How does a small protein grip a surface that mixes greasy helical side chains, exposed aromatic rings and charged loops? It has to cover the nonpolar patches without crowding them or stranding polar groups away from water. That is the problem a BON domain-containing protein from Sphingobacteriaceae poses for this three-helix, 69-residue minibinder.

Target sequence: MGLFDQVNKAVVNQQQQNNYGDVLKKAGINIPNLWVQDVDGTLTIAGTVPDMQTAEKAVAALKSQPGVVNVFNLLEMEDLTSKNIKMKVITQSSNLNIRKGPGTDYEIVGKAKHESQVQLIKKMYNDWYYVRTEDGVEGFSSANYLQGI

Starting binder: SIEKLREEVVRIIKEILEEAVKQGLMTPAAYVMFFDQMKPVVEELDREELETDKRNLEKLLEELRAASQ

A model of the two together, with the target as the first chain:
Amino acid sequence: MGLFDQVNKAVVNQQQQNNYGDVLKKAGINIPNLWVQDVDGTLTIAGTVPDMQTAEKAVAALKSQPGVVNVFNLLEMEDLTSKNIKMKVITQSSNLNIRKGPGTDYEIVGKAKHESQVQLIKKMYNDWYYVRTEDGVEGFSSANYLQGI
Amino acid sequence: SIEKLREEVVRIIKEILEEAVKQGLMTPAAYVMFFDQMKPVVEELDREELETDKRNLEKLLEELRAASQ
Repeated sequence: MGLFDQVNKAVVNQQQQNNYGDVLKKAGINIPNLWVQDVDGTLTIAGTVPDMQTAEKAVAALKSQPGVVNVFNLLEMEDLTSKNIKMKVITQSSNLNIRKGPGTDYEIVGKAKHESQVQLIKKMYNDWYYVRTEDGVEGFSSANYLQGI
Repeated sequence: SIEKLREEVVRIIKEILEEAVKQGLMTPAAYVMFFDQMKPVVEELDREELETDKRNLEKLLEELRAASQ
């Protein structure tokens, strides 16, 4: 599949490339900003859902479909910027990596200092949070090293 | 140069994906993942492929922006 076709598929008419939106709608799950990528039965699902139960139901519905081998979960909660939620970096001694994407395979774009605070912008349902550091770095960090204040 | 052409194609892809995020068609996490997938694809194209894709991507960006109205 050529470059243009891949980009077009990612942003236009996913319904023509797969039926996963219909599967979710039939299961009673409405994700207006749904995005699904299917690479040989390995699915990635993204979009905004209100809670963990809805996210789990969506992933389970896709896993039950013929030909699906695995489902990577990039579902997220709604944006939390307006709530001004602060979290403490609870690493043992090191600074916390801030990454370009929600996983350890993504490039490090900055660090949050040990014991500093970050602003929570968005929670991913895959144990990664999108945060803004005290010195203005935005990116993804593992929730395991963040604690609510 | 072909390097400049690659940079132009990558920039247009970025604009398309940013517009898709703005319109609610993609999330930021999906955008980052997909954009990273496309960079090595661009690196493998020859000049003719890059020029063809550039024209098609420019048209897609125009169509995507027009659909938001």

Every structure and binding effect here is a computational prediction, not a measurement. Each trial edits the working design, the best binder so far, and is compared with it.

## Trial 1: position 33

Q: Is methionine 33 to phenylalanine a good or bad idea for binding?

A: Neither; predicted binding holds steady. In the binder's second helix, Met33 rests against the target's Trp35, Thr44 and Leu74. The ring keeps these contacts and reaches Phe72, to no evident benefit. Methionine stays.

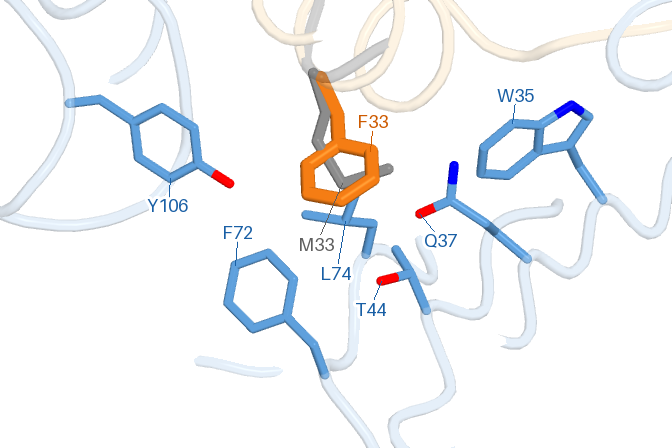
Methionine 33 to phenylalanine near target Trp35, Phe72 and Leu74, with the old side chain gray, the new one orange and target residues blue. Only one of the repeated predictions is pictured each time, with dashes for its possible hydrogen bonds; a bond that most other predictions lack is treated as absent in the text.

## Trial 2: positions 26 and 27

Q: Should I expect methionine 26 to proline, with threonine 27 to isoleucine, to boost binding?

A: No, expect a steep decline. These loop residues normally meet the target's Trp35 (Met26) and its Gly47 and Glu76 (Thr27). The variant has no reliable modelled placement. Proline may distort the loop, or Thr27's hydroxyl may be missed. Neither edit is kept.

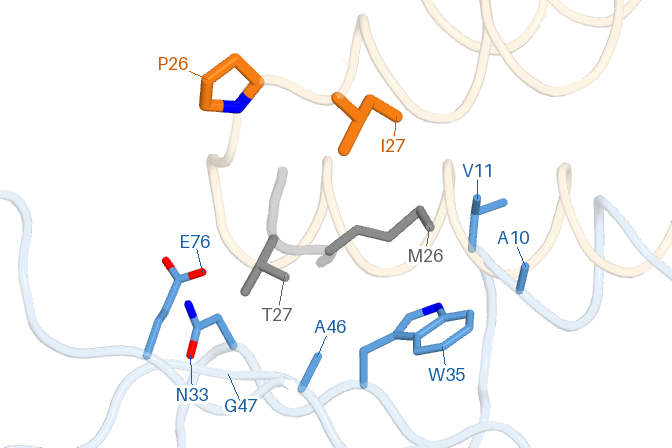
Methionine 26 to proline and threonine 27 to isoleucine, laid onto the earlier design's pose near target Trp35, Gly47 and Glu76.

## Trial 3: positions 4 and 33

Q: Is binding enhanced by lysine 4 to alanine plus methionine 33 to phenylalanine?

A: No, it is predicted to be essentially unaltered. Position 4, in the first helix, has no lasting target contact either way, and Phe33 covers the same target residues as methionine. The working design stands.

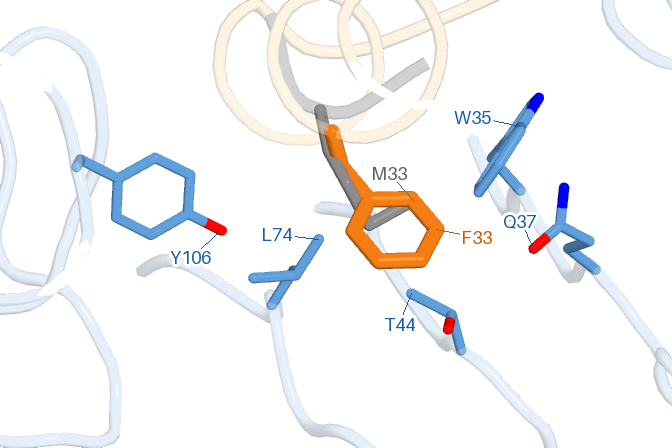
Methionine 33 to phenylalanine near target Trp35, Thr44 and Leu74.

## Trial 4: position 30

Q: What is alanine 30 to valine likely to do to binding?

A: Likely diminish it. Both residues touch the target's Trp35 from the second helix, but with valine the binder's Met26 moves from that ring to the target's Ala10. The branched side chain probably crowds a snug fit. Alanine stays.

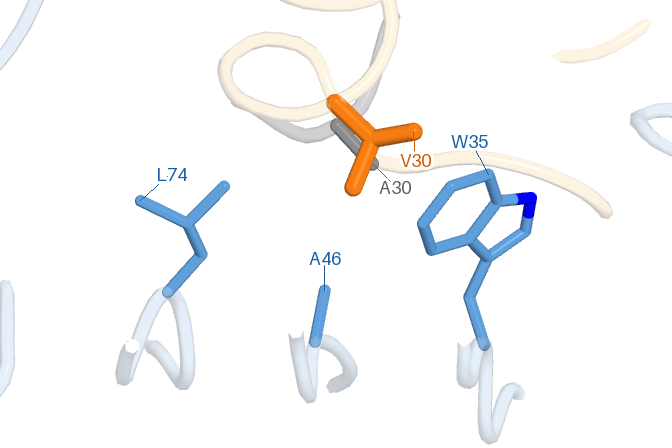
Alanine 30 to valine near target Trp35, Ala46 and Leu74.

## Trial 5: position 60

Q: Would leucine 60 to glutamine bind the target better or worse?

A: Much worse, by prediction. From the third helix, Leu60 covers the target's Phe4, Asn8 and Val11. Glutamine gains a hydrogen bond to Asn8 but loses Val11, as does the binder's Ile16. The bond apparently cannot repay the lost hydrophobic cover, so leucine stays.

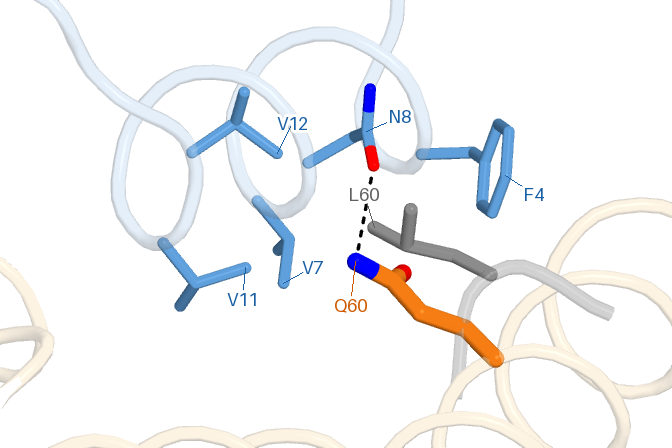
Leucine 60 to glutamine near target Phe4, Asn8 and Val11.

## Trial 6: position 29

Q: Is alanine 29 to glycine expected to keep, gain or lose binding?

A: It is expected to lose a great deal. Ala29 only grazes the target's Leu74, Pro102, Met124 and Phe140; glycine grazes just Leu74. The salt bridge from binder Asp36 to target Lys100 also disappears. Glycine's flexibility may loosen the second helix. Alanine stays.

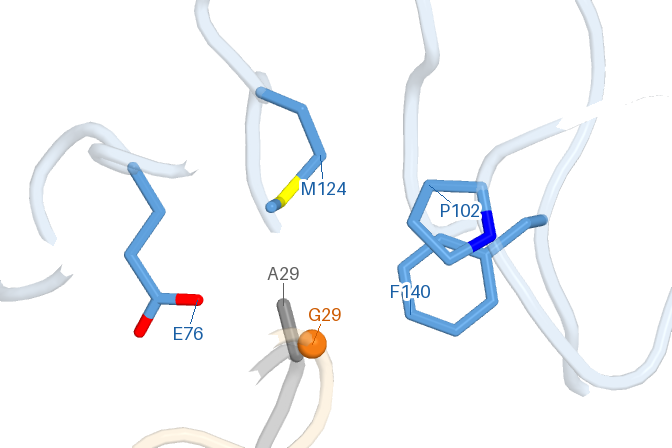
Alanine 29 to glycine near target Pro102, Met124 and Phe140.

## Trial 7: positions 30 and 34

Q: Alanine 30 to leucine, with phenylalanine 34 to asparagine: good idea or bad?

A: Bad; predicted binding drops sharply, and no dependable bound arrangement emerges. Phe34 normally spans the target's Gln6, Val7, Ala10 and Trp35, which small, polar asparagine could hardly do. Leucine may also crowd Trp35. The effects cannot be separated, and both edits are dropped.

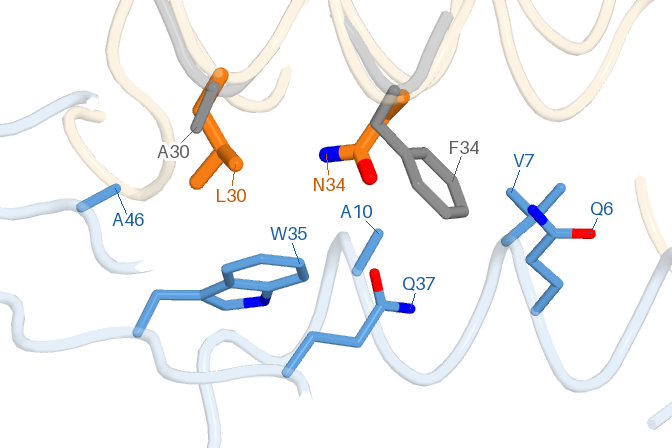
Phenylalanine 34 to asparagine and alanine 30 to leucine near target Val7, Ala10 and Trp35.

## Trial 8: position 32

Q: Should I expect valine 32 to alanine to boost binding?

A: Yes, a boost is likely. Val32 touches the target's Lys100 and Tyr106, and alanine keeps only Tyr106. Meanwhile binder Pro28 and Ala29 settle against target Phe140 and Leu74, respectively, suggesting that less bulk lets the second helix sit closer. Ala32 joins the working design.

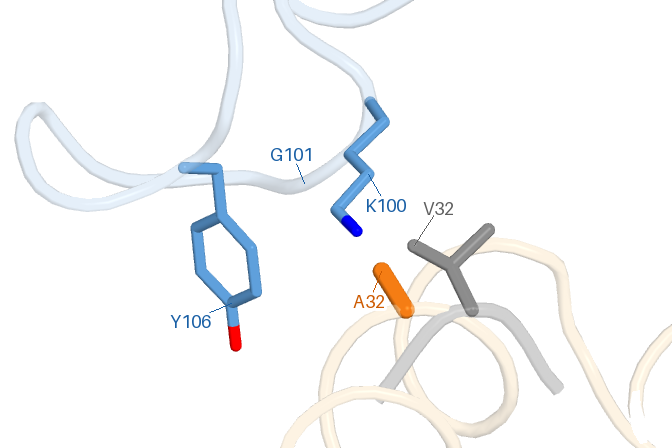
Valine 32 to alanine near target Lys100, Gly101 and Tyr106.

## Trial 9: position 33

Q: With Ala32 in place, is binding enhanced by methionine 33 to phenylalanine?

A: No, the prediction barely moves. The ring adds the target's Phe72 to methionine's contacts, while binder Ala29 loses target Leu74. Either hydrophobic residue seems to serve, and methionine stays.

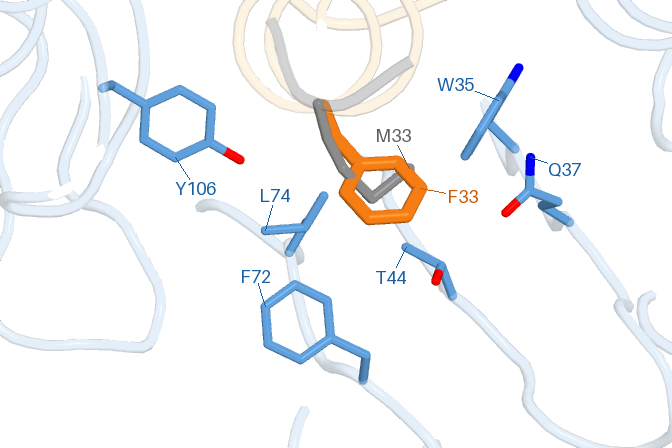
Methionine 33 to phenylalanine near target Trp35, Thr44, Phe72 and Leu74.

## Trial 10: positions 37 and 56

Q: What are glutamine 37 to histidine and asparagine 56 to phenylalanine likely to do to binding?

A: Likely diminish it. The binder's Gln37 hydrogen-bonds to the target's own Gln37, which histidine merely brushes. In the third helix, Phe56 touches target Phe4 as asparagine does. The lost bond is a plausible but unproven cause. Neither edit is kept.

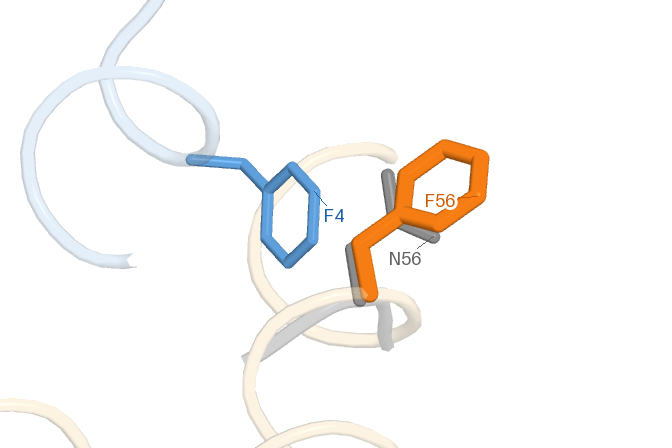
Asparagine 56 to phenylalanine beside target Phe4.

## Trial 11: position 63

Q: Would glutamate 63 to lysine bind better or worse?

A: Neither; it is modelled as about the same. Neither side chain holds a target contact from this spot in the third helix, which probably explains why reversing the charge matters so little. Glutamate stays.

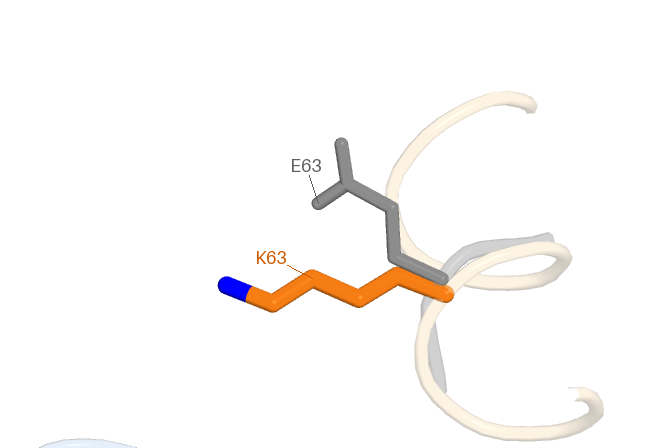
Glutamate 63 to lysine, with no target residue close enough to draw.

## Trial 12: positions 36 and 53

Q: Is aspartate 36 to proline, with aspartate 53 to lysine, expected to keep, gain or lose binding?

A: A heavy loss is expected. Proline gives up Asp36's salt bridge to target Lys100 and probably disrupts the second helix. Position 53 switches from the target's Leu3 to Phe4, and binder Ile13 and Ile16 lose contacts along the same target helix. Either edit could be responsible; both are dropped.

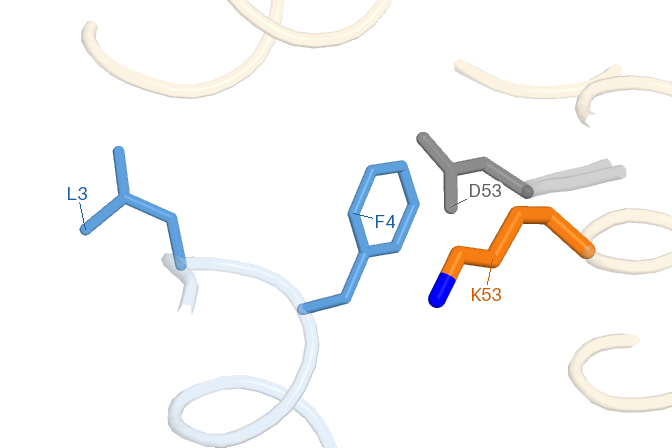
Aspartate 53 to lysine near target Leu3 and Phe4.

## Trial 13: positions 13 and 28

Q: Isoleucine 13 to valine, with proline 28 to leucine: good idea or bad?

A: Good; predicted affinity rises. In the first helix, Val13 keeps the target's Val7 but releases Leu3, which binder Leu57 picks up. At the start of the second helix, Pro28 touches target Tyr130 and Phe140, and leucine only Tyr130. These contacts do not explain the gain. Both edits enter the working design.

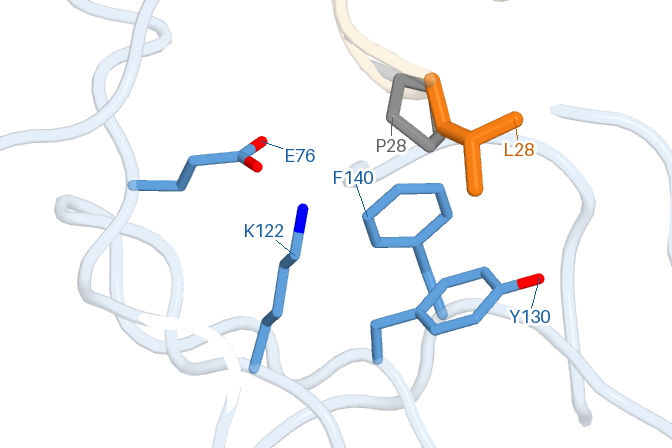
Proline 28 to leucine near target Tyr130 and Phe140.

## Trial 14: position 38

Q: Should I expect methionine 38 to phenylalanine to boost binding?

A: No, expect a large decline. Both side chains meet the target's Leu3, Gln6 and Val7 from the second helix, but binder Leu60 loses target Val11. A rigid ring may displace the target helix where flexible methionine adapts. Methionine stays.

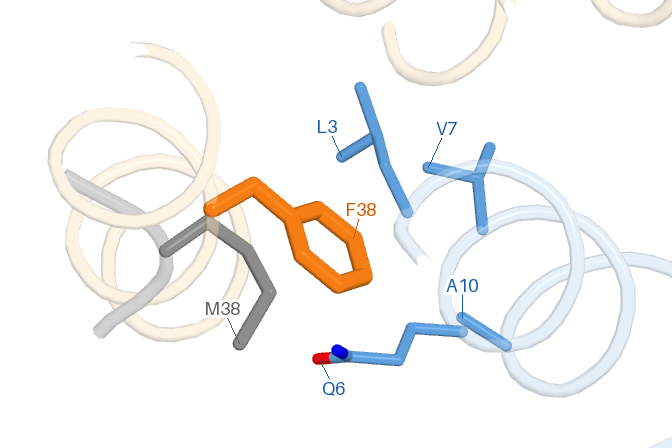
Methionine 38 to phenylalanine near target Leu3, Gln6 and Val7.

## Trial 15: position 13

Q: Is binding enhanced by valine 13 to isoleucine?

A: No, it is computed to be essentially unaltered. Isoleucine takes the target's Leu3 back from binder Leu57. Since this reversal costs nothing evident, Leu28 probably accounts for the gain in trial 13. Valine stays.

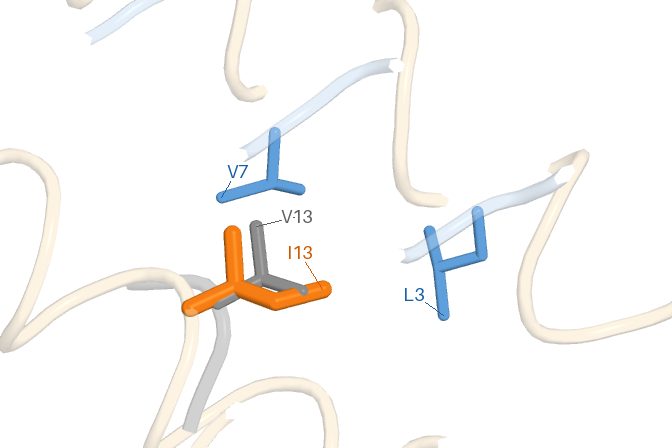
Valine 13 to isoleucine near target Leu3 and Val7.

## Trial 16: positions 28 and 30

Q: What are leucine 28 to isoleucine and alanine 30 to methionine likely to do to binding?

A: Likely diminish it greatly. Ile28 adds the target's Lys122 and Phe140, and Met30 adds its Ala46. Yet binder Met26, Ala29 and Ala32 lose target Trp35, Pro102 and Tyr106, respectively. Bulk at position 30 may pry the surfaces apart, though isoleucine could contribute. Both edits are dropped.

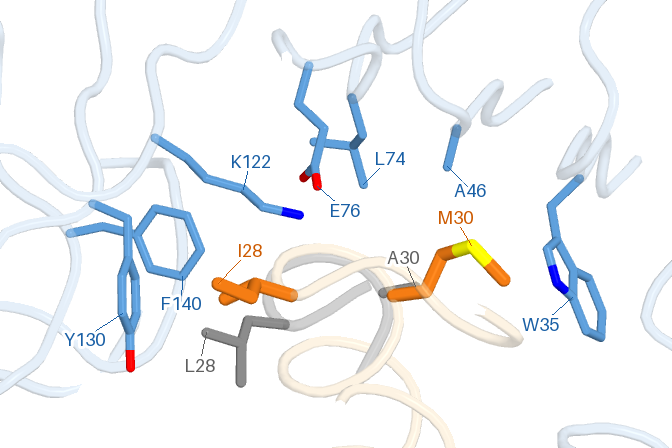
Leucine 28 to isoleucine and alanine 30 to methionine near target Trp35, Ala46, Tyr130 and Phe140.

## Trial 17: position 35

Q: Would phenylalanine 35 to tryptophan bind better or worse?

A: About the same, by prediction. Either ring only skims the target's Lys100, so this second-helix position seems peripheral, although binder Phe34 loses touch with target Trp35. Phenylalanine stays.

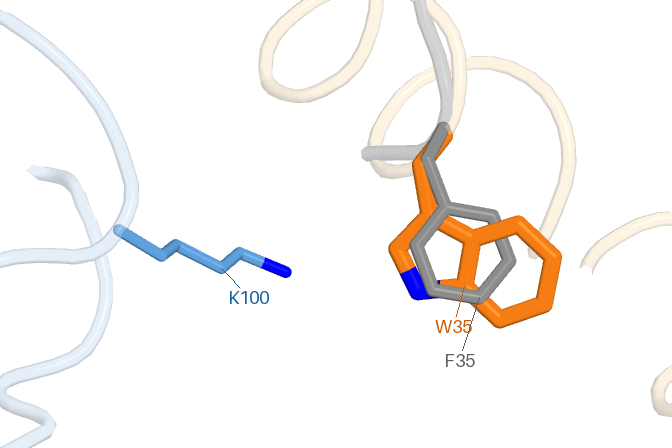
Phenylalanine 35 to tryptophan near target Lys100.

## Trial 18: position 32

Q: Is alanine 32 to isoleucine expected to keep, gain or lose binding?

A: It is expected to lose a lot. Isoleucine reaches the target's Lys100 as well as Tyr106, as valine does. Binder Ala29 loses target Pro102 and Met124, and binder Asp36 loses Tyr106. Branched side chains here seem to prop the helix away. Alanine stays.

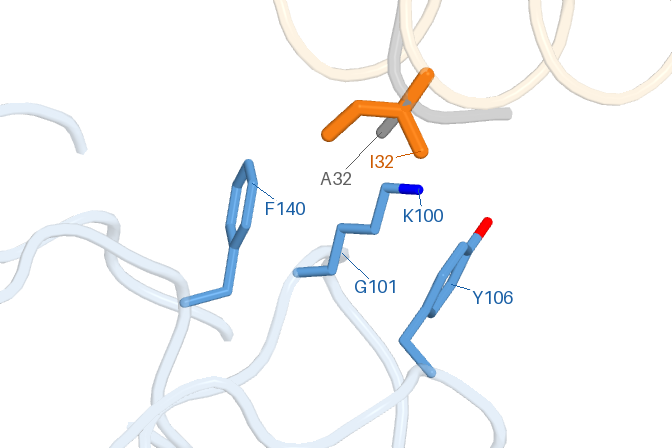
Alanine 32 to isoleucine near target Lys100 and Tyr106.

## Trial 19: position 30

Q: Alanine 30 to arginine: good idea or bad?

A: Bad; predicted binding falls sharply. Arginine extends beyond the target's Trp35 to Ala46, and the binder's backbone gains hydrogen bonds to target Asn33 and Glu76. But binder Ile16, Met26 and Ala29 lose target Val11, Trp35 and Pro102, respectively. As with valine, the site appears short of room. Alanine stays.

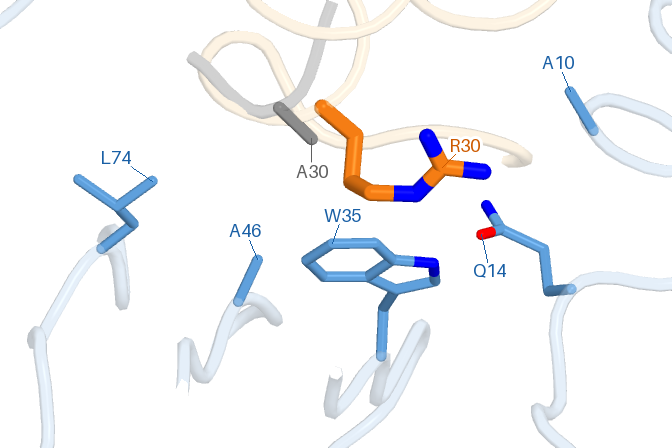
Alanine 30 to arginine near target Trp35, Ala46 and Leu74.

## What this target wants

The best design comes from trial 13 and carries isoleucine 13 to valine, proline 28 to leucine and valine 32 to alanine. It is predicted to bind far better than the start, with a confidently modelled interface.

Final binder: SIEKLREEVVRIVKEILEEAVKQGLMTLAAYAMFFDQMKPVVEELDREELETDKRNLEKLLEELRAASQ

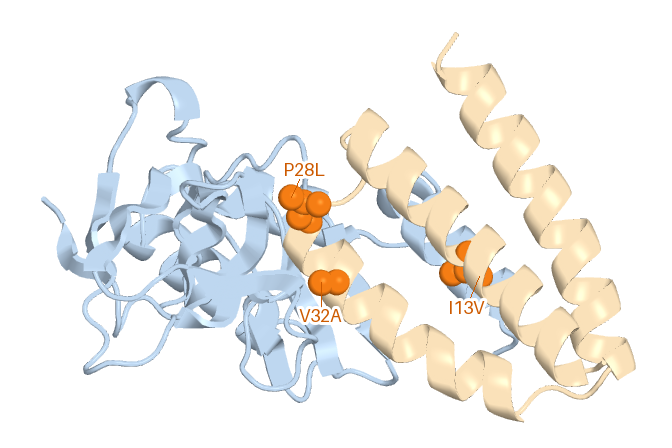
The whole final complex, with the target pale blue, the binder pale orange and side chains that differ from the start as orange spheres.

The predictions favor hydrophobic cover for the target's Leu3, Phe4, Val7 and Val11, supplied by binder residues including Ile16, Phe34, Met38, Leu57 and Leu60. Position 38 prefers flexible methionine to a ring, position 60 prefers leucine to glutamine, and position 13 accepts valine or isoleucine.

Around the target's Trp35, Pro102 and Tyr106, they favor a close fit, with alanine at binder positions 29, 30 and 32, and methionine or phenylalanine at 33. Leucine at 28, against target Tyr130, probably helps. Binder Met26, Thr27, Phe34, Asp36 and Gln37 look worth keeping, though each is changed only in a paired edit.

The predictions argue against bulk at 30 or 32, glycine at 29 and, less certainly, proline at 26 or 36. A new contact or hydrogen bond does not appear to pay when it displaces the packing around it.